The site on the bacterial ribosomal silencing factor RsfS posed a mixed chemical problem. Aromatic and methionine side chains lay close to charged groups and exposed backbone, so a binder had to cover greasy surface while leaving polar atoms with partners. All structures and changes in binding described here were computed, and none was measured.

Target sequence: MNQAQTQPASSGAAAPPIADDPDSLHALVLKSLDDDQAQDVVSIPLEGKTAIADHMVIASGRSSRQVAAIAQKLGERIKQGGFGSVRIEGLPAADWVLVDAGDVIVHVFRPEVRGFYNLERMWGFGDGASAGAA

Starting sequence of the 94-residue minibinder: SLLRILLKKEYLAELASEGVVENALEMLEKIKDEKIRKKVFKKIEDLIEDAREEMEEVVEKYKNSDSLREAMEEMPEIYKEYQKKIEKLVEENL

Structure prediction before any mutation:
């Protein structure tokens, strides 16, 4: 089952992740980030234990204002979608905003802050998510 | 709830510790001599245990907090610390 290549990214960036289940919270999260033009979206499956989380999603915004807006709109869409309320951390500074949506944990960063923490390396280990993987 | 947030912190600390293990195994593959690799592995086991203890200390430090971000903010620093230690140890034995 492979539909991942129907919409490559419009820029030269890597293709955005696609959720397996279009009605899932994960799919809603990815669509919300895409609709608000979050950049460099990465989705890391968490092989988690019962009721912890299924995915960690990491994205960038171009400014603290955009980071905050992306995170707040995501929270609103999750609630409207029937997936319940979220916890949002990192406002008002918005250099790193964490949206805890239960089964999906979302991080929206300013790009320089994202590079500093590099959560992809620590928790995405094993698939070559590093820069310069040539 | 506070319990659910604590469980997330504990799980994420476990996963971060597994990240240290995966990095260590990747680095060990660079050592081709089997006897040297086994000797270095014994030293790496100590580093892995130390890293795990530090990750667990972060969870304990924030066990009564309803903030997930506070704990997650500290785990990458521990990971980077041990990544550097493991890398240096392996390089000294190539």
């Amino acid at each position: 089952m492979n539909q991942a290549q129907t919409q490559p990214a419009s820029s030269g960036a890597a293709a955005p992740p696609i959720a397996d289940d279009p009605d899932s919270l994960h799919a809603l999260v990815l669509k919300s980030l895409d609709d608000d033009q979050a950049q460099d979206v990465v989705s890391i499956p968490l092989e988690g234990k019962t009721a912890i989380a299924d995915h960690m999603v990491i994205a960038s915004g171009r400014s603290s204002r955009q980071v905050a807006a992306i995170a707040q709109k995501l929270g609103e869409r999750i609630k409207q979608g029937g997936f319940g309320s979220v916890r949002i951390e990192g406002l008002p500074a918005a250099d790193w905003v964490l949206v805890d949506a239960g089964d999906v944990i979302v991080h929206v960063f300013r790009p320089e802050v994202r590079g500093f923490y590099n959560l992809e390396r620590m928790w995405g280990f094993g698939d070559g998510a590093s820069a310069g993987a040539a | 709830s506070l319990l659910r947030i604590l469980l997330k912190k504990e799980y994420l600390a476990e996963l971060a510790s597994e990240g240290v293990v995966e990095n260590a195994l990747e680095m060990l593959e660079k050592i081709k001599d089997e006897k040297i690799r086994k000797k270095v592995f014994k030293k790496i086991e100590d580093l892995i245990e130390d890293a795990r203890e530090e990750m667990e200390e972060v969870v304990e430090k924030y066990k009564n907090s309803d903030s997930l971000r506070e704990a997650m903010e500290e785990m990458p620093e521990i990971y980077k610390e041990y990544q550097k230690k493991i890398e240096k140890l392996v390089e000294e034995n190539l």

The binder met the target mainly through its first and third helices. Each variant was made from, and compared with, the incumbent, meaning the best design up to that point.

The first variant had glutamate in place of Asp66, a binder loop residue that formed a salt bridge and a backbone hydrogen bond with target Arg87. It was predicted to bind about as strongly as the incumbent and was not kept. The hydrogen bond went, but the salt bridge survived, suggesting that either acid could serve.

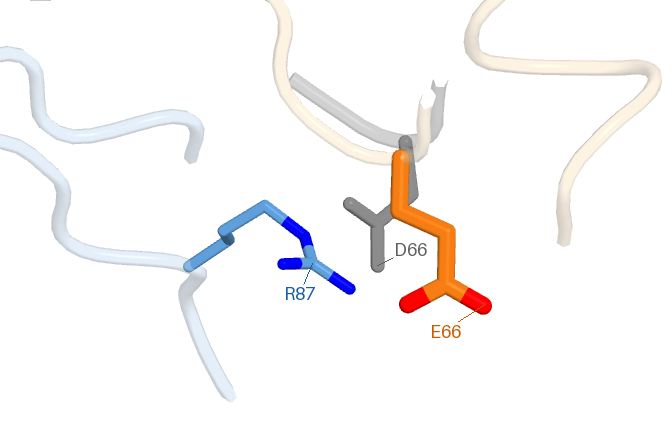
Glutamate in place of Asp66 by target Arg87, with the old side chain gray, the new one orange and the target's residues blue. Each close-up shows one of several predicted models, with close polar atoms joined by dashes; the description keeps to bonds found in a majority of the models.

Consider valine in place of Gly19, which grazed target Met122 and Phe125 from the first helix. This greatly worsened predicted binding, and no reliable pose emerged. A branched side chain probably lacked room where glycine had fitted.

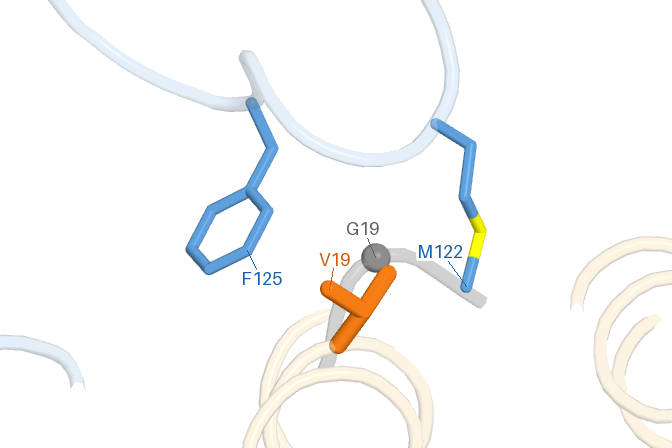
Valine in place of Gly19, with target Met122 and Phe125.

Phenylalanine was put in place of Tyr79, which rested on target Arg121 and Met122 from the third helix. Following this substitution, the binder was expected to bind about as before. The ring kept those contacts, so the hydroxyl seemed dispensable in this background, but the tyrosine stayed.

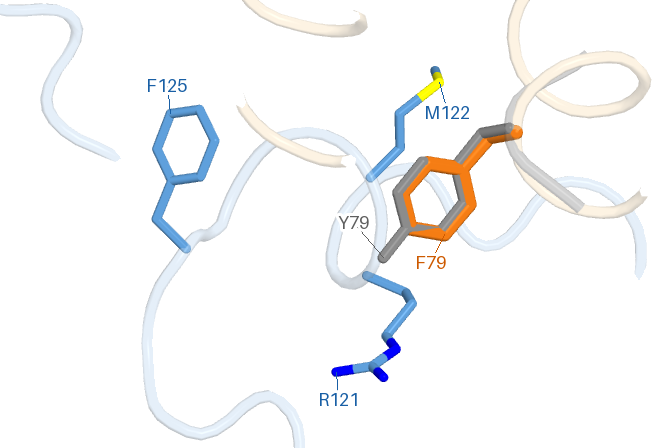
Phenylalanine in place of Tyr79, with target Arg121, Met122 and Phe125.

Binding was next assessed with tryptophan in place of Ala16, which lay against target Met122 and Trp123. The variant was predicted to bind far less strongly and had no dependable pose. The indole was presumably too large for so close an approach.

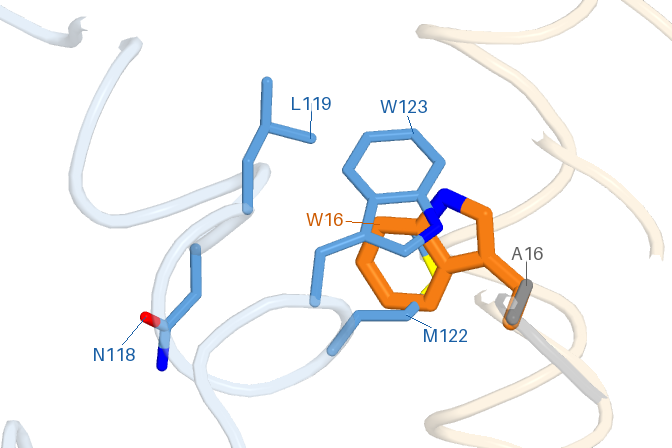
Tryptophan in place of Ala16, laid onto the earlier pose, with target Met122 and Trp123.

Leucine in place of Ile5, a binder residue just reaching target Arg87, tended to leave computed binding alone and was set aside. Leucine made equally little contact, as might be expected of a similar side chain at the rim.

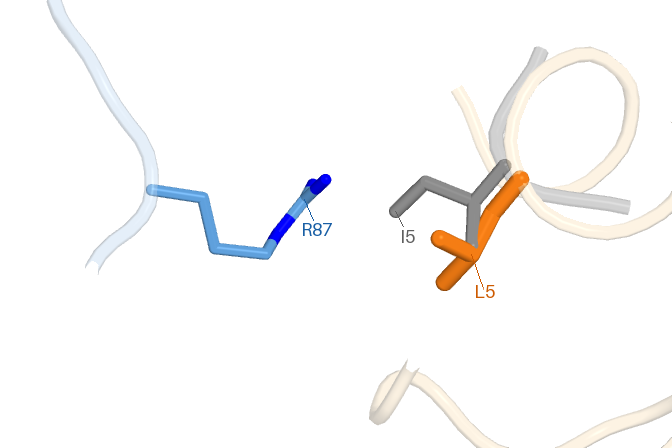
Leucine in place of Ile5, with target Arg87.

Aspartate in place of Ile5, beside target Arg87, was combined with phenylalanine in place of Pro76, which lay on target Tyr117 and Met122. Afterwards the binder was predicted to bind much as before, and neither was retained. The new ring also reached target Phe116, while the aspartate paired with Arg87 but sat near the like charge of target Asp100. Binder Asp66 lost its salt bridge and packing thinned elsewhere, so gains and losses may have cancelled.

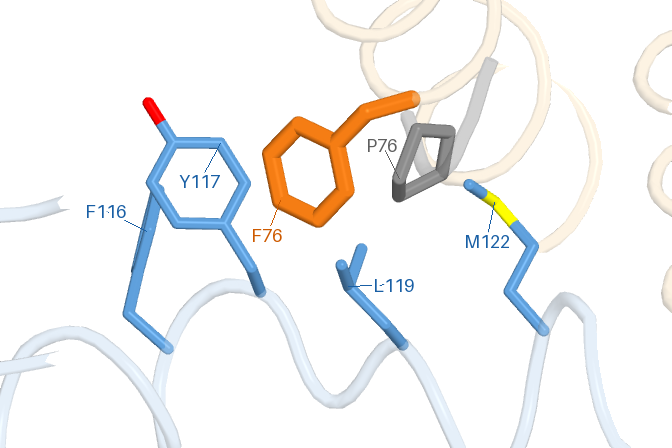
Phenylalanine in place of Pro76, with target Phe116, Tyr117 and Met122.

Another variant carried phenylalanine in place of Glu77, a third-helix residue that only brushed target Phe116. It was predicted to bind more strongly and became the incumbent. The ring settled against target Phe116 and Tyr117, an aromatic patch that likely suited it better than a carboxylate.

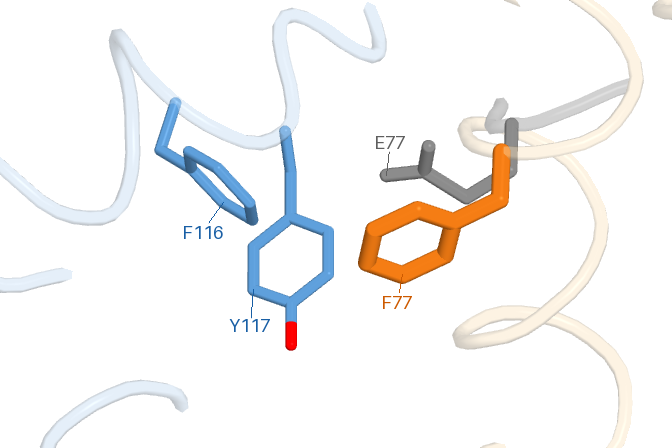
Phenylalanine in place of Glu77, with target Phe116 and Tyr117.

Take phenylalanine in place of Tyr11, which then leaned on target Leu46 and Thr50. Modelled binding hardly moved, and the tyrosine remained. Phenylalanine held those contacts and added target Lys49 and Ile52, suggesting that the ring mattered more than its hydroxyl.

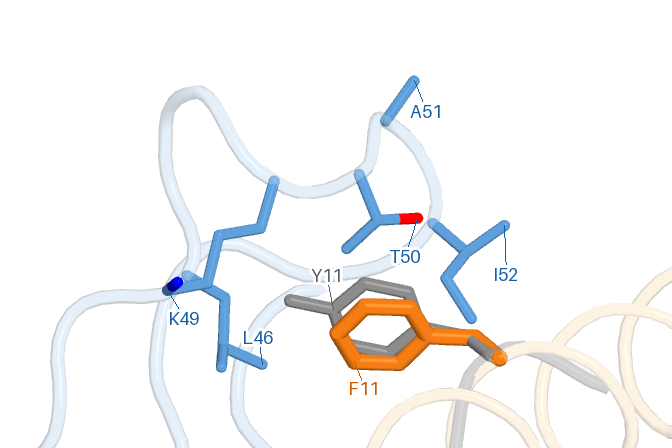
Phenylalanine in place of Tyr11, with target Leu46, Lys49, Thr50 and Ile52.

Valine went in place of Leu68, which touched target Leu98 and hydrogen-bonded through its backbone to target Glu89. Following this, the binder was expected to bind much more weakly. The same contacts persisted and so did not explain the drop, although valine's shorter reach and poorer fit to helices may have contributed.

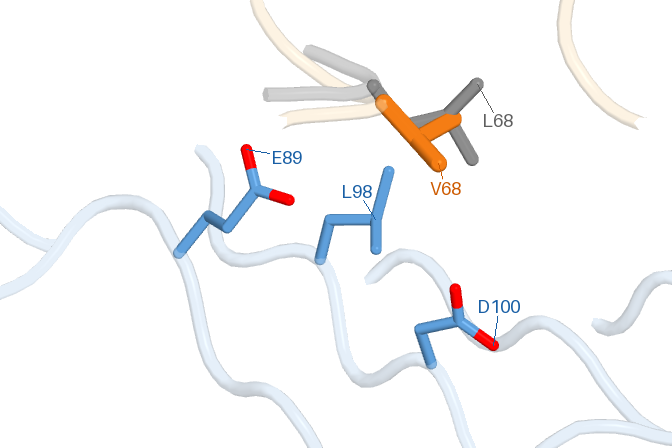
Valine in place of Leu68, with target Glu89, Leu98 and Asp100.

Valine in place of Ile5, at the edge of target Arg87, was assessed with alanine in place of Met75, which lay on target Met122. The variant was predicted to bind far less strongly. Valine made no lasting contact, while alanine still touched Met122. Trimming hydrophobic bulk may have loosened the packing, but neither substitution could be blamed alone.

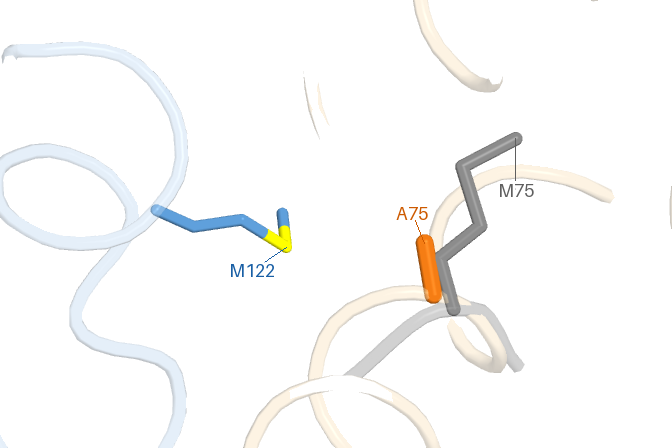
Alanine in place of Met75, with target Met122.

Consider methionine in place of Leu12 together with lysine in place of Arg69. The leucine had packed and backbone-bonded against target Trp123. The arginine had contacted target Glu89 and Trp96, hydrogen-bonding to both, and formed a salt bridge with target Asp95. The pair improved predicted binding, and both were carried forward. Methionine kept the Trp123 contacts and reached target Met56. Lysine gave up the salt bridge and the bond to Trp96 but added packing on target Gly90 and Leu98. Wider packing by flexible chains plausibly outweighed the polar losses, though the credit could not be divided.

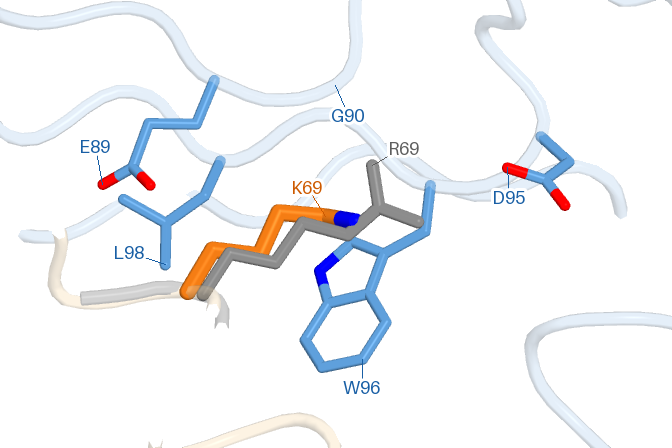
Lysine in place of Arg69, with target Glu89, Gly90, Asp95, Trp96 and Leu98.

Leucine in place of Arg4, which skimmed target Ile52, was joined by phenylalanine in place of Tyr79, then resting on target Met122. With both, the binder was predicted to bind far more weakly and had no trustworthy pose. The earlier tolerance of Phe79 cast suspicion on Leu4, but the background had changed since then.

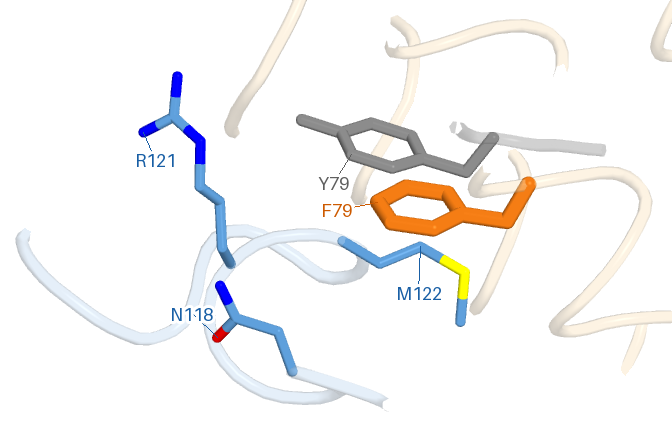
Phenylalanine in place of Tyr79, laid onto the earlier pose, with target Arg121 and Met122.

The next variant had aspartate in place of Leu68, which lay on target Leu98, and serine in place of Lys69, which spanned target Glu89, Gly90, Trp96 and Leu98. Its computed binding was far weaker than the incumbent's, with no credible pose. Both substitutions removed nonpolar surface, and the aspartate would have brought negative charge near target Glu89 and Asp100.

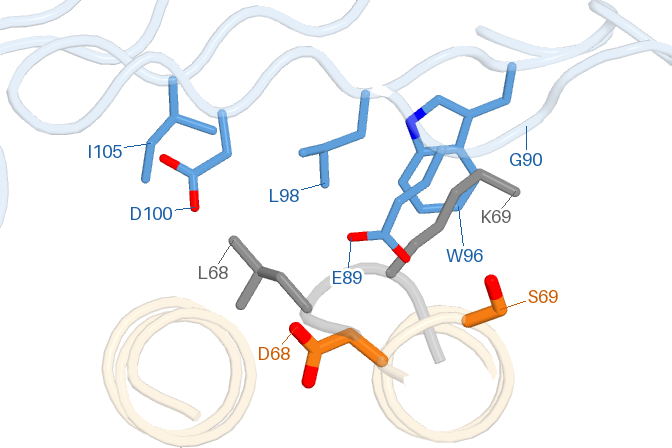
Aspartate in place of Leu68 and serine in place of Lys69, laid onto the earlier pose, with target Glu89, Trp96, Leu98 and Asp100.

Take phenylalanine in place of Met72, which sat among target Trp96, His107 and Trp123. This improved predicted binding and gave a new incumbent. The ring kept those neighbours and added target Leu98, probably filling the aromatic-lined hollow more fully.

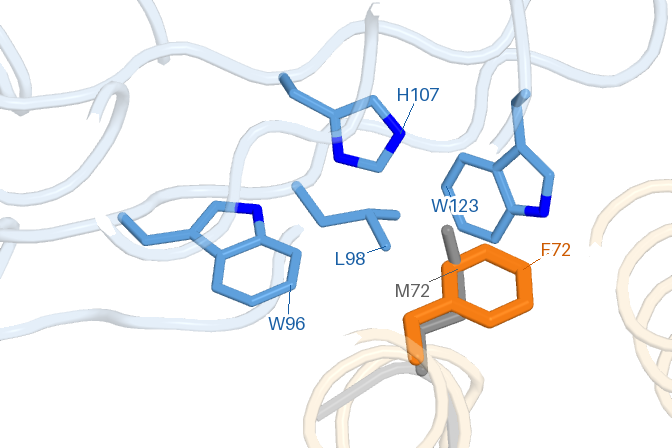
Phenylalanine in place of Met72, with target Trp96, Leu98, His107 and Trp123.

Phenylalanine in place of Tyr79, which lay on target Arg121 and Met122, was then tried singly in this background. The resulting binder was expected to bind much more weakly. The ring left Arg121, the pose shifted, and binder Lys8 lost its hold on target Ile52, Asp100 and Gly102. Since the same substitution had once been neutral, its effect apparently depended on the surrounding sequence, for reasons the contacts left unclear.

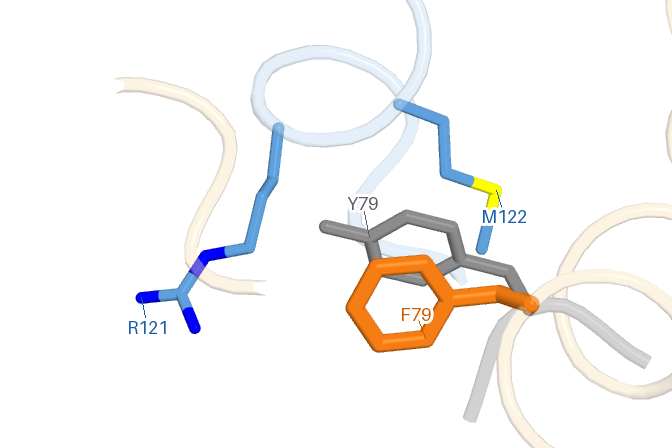
Phenylalanine in place of Tyr79, with target Arg121 and Met122.

Methionine in place of Phe72, from the hollow by target Trp96, Leu98, His107 and Trp123, was assessed with isoleucine in place of Met75, on target Met122. The variant was predicted to bind far less strongly. Position 72 lost Leu98, while isoleucine still met Met122. Undoing the earlier gain likely explained part of the fall, and the branched isoleucine may have added to it.

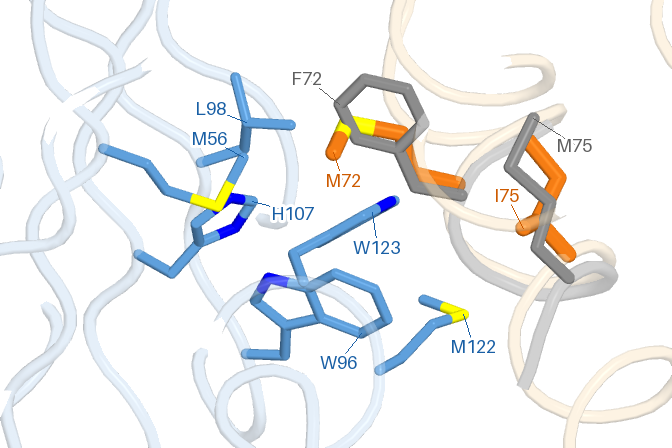
Methionine in place of Phe72 and isoleucine in place of Met75, with target Trp96, Leu98, Met122 and Trp123.

Consider leucine in place of Arg4, lightly touching target Ala51, Ile52 and Gly102, with alanine in place of Glu22, which lay on target Phe125. Together they sharply worsened modelled binding, leaving no reliable pose. Both variants containing Leu4 had fared this way, hinting that the arginine mattered beyond its slight contacts, although it was never replaced alone.

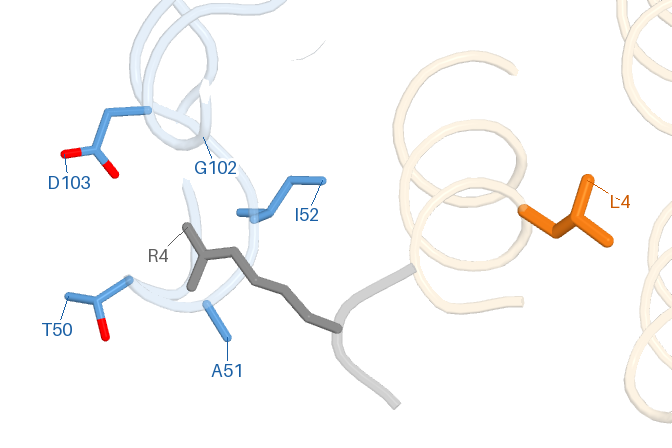
Leucine in place of Arg4, laid onto the earlier pose, with target Ala51, Ile52 and Gly102.

Lysine in place of Leu7, at the fringe of target Ile52, came with glycine in place of Ala16, which touched target Met122. Following these substitutions, the binder was predicted to bind far more weakly. Lysine found no steady partner, glycine only grazed target Arg121, and the pose shifted, breaking the contacts of binder Lys8. Glycine may have removed packing and weakened the helix, but its share was not isolated.

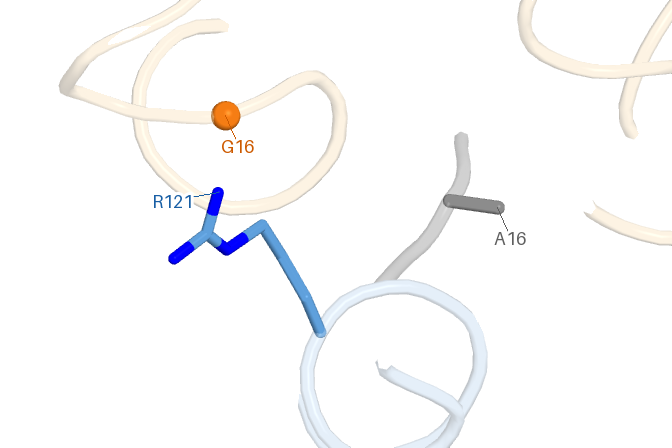
Glycine in place of Ala16, with the old binder laid onto the new pose, by target Arg121.

Glutamate in place of Asp66, still salt-bridged and backbone-bonded to target Arg87, was assessed again. The variant was predicted to bind about as strongly as the incumbent and was not adopted. Both interactions survived, again suggesting that charge mattered more than length.

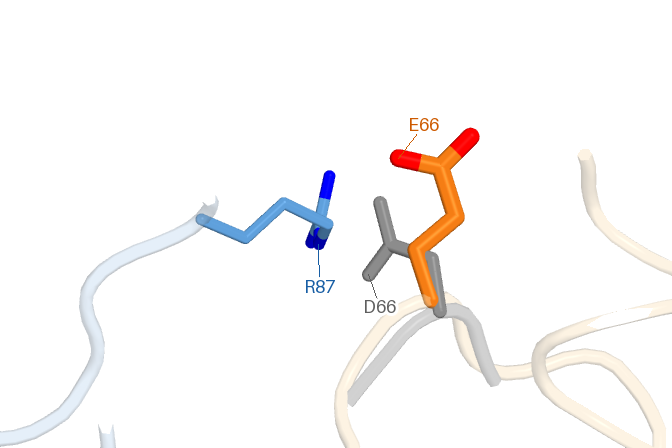
Glutamate in place of Asp66, with target Arg87.

The best design overall carried Met12, Lys69, Phe72 and Phe77. It had a confidently modelled interface and was predicted to bind far more strongly than the starting binder.

Final sequence: SLLRILLKKEYMAELASEGVVENALEMLEKIKDEKIRKKVFKKIEDLIEDAREEMEEVVEKYKNSDSLKEAFEEMPFIYKEYQKKIEKLVEENL

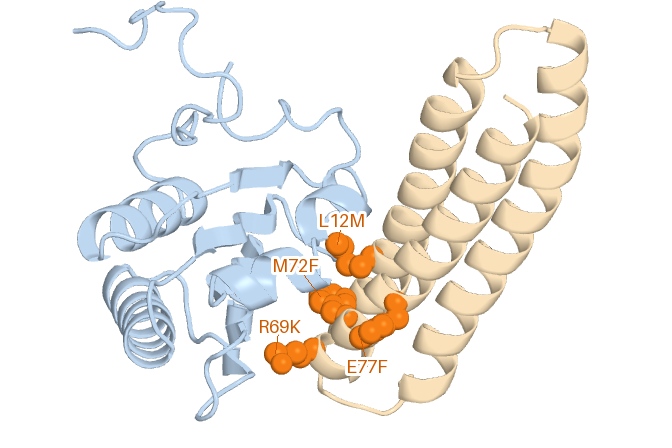
The whole final complex, with the target pale blue, the binder pale orange and side chains differing from the start as orange spheres.

The predictions favored aromatic rings at binder position 72, in the hollow by target Trp96 and Trp123, and at position 77, against target Phe116. They also favored Met12 and Lys69 as a pair, with Leu68 on target Leu98. Either acid suited binder position 66 opposite target Arg87, and either ring tried suited position 11. Binder Lys8, never varied, tied the final pose to target Asp100 and Gly102.

The predictions argued against added bulk at binder Ala16 and Gly19, against shortening Leu68, and against removing the hydroxyl of Tyr79 from the improved binder. On the weaker evidence of paired substitutions, they also favored keeping binder Arg4 and Met75 and avoiding glycine at position 16.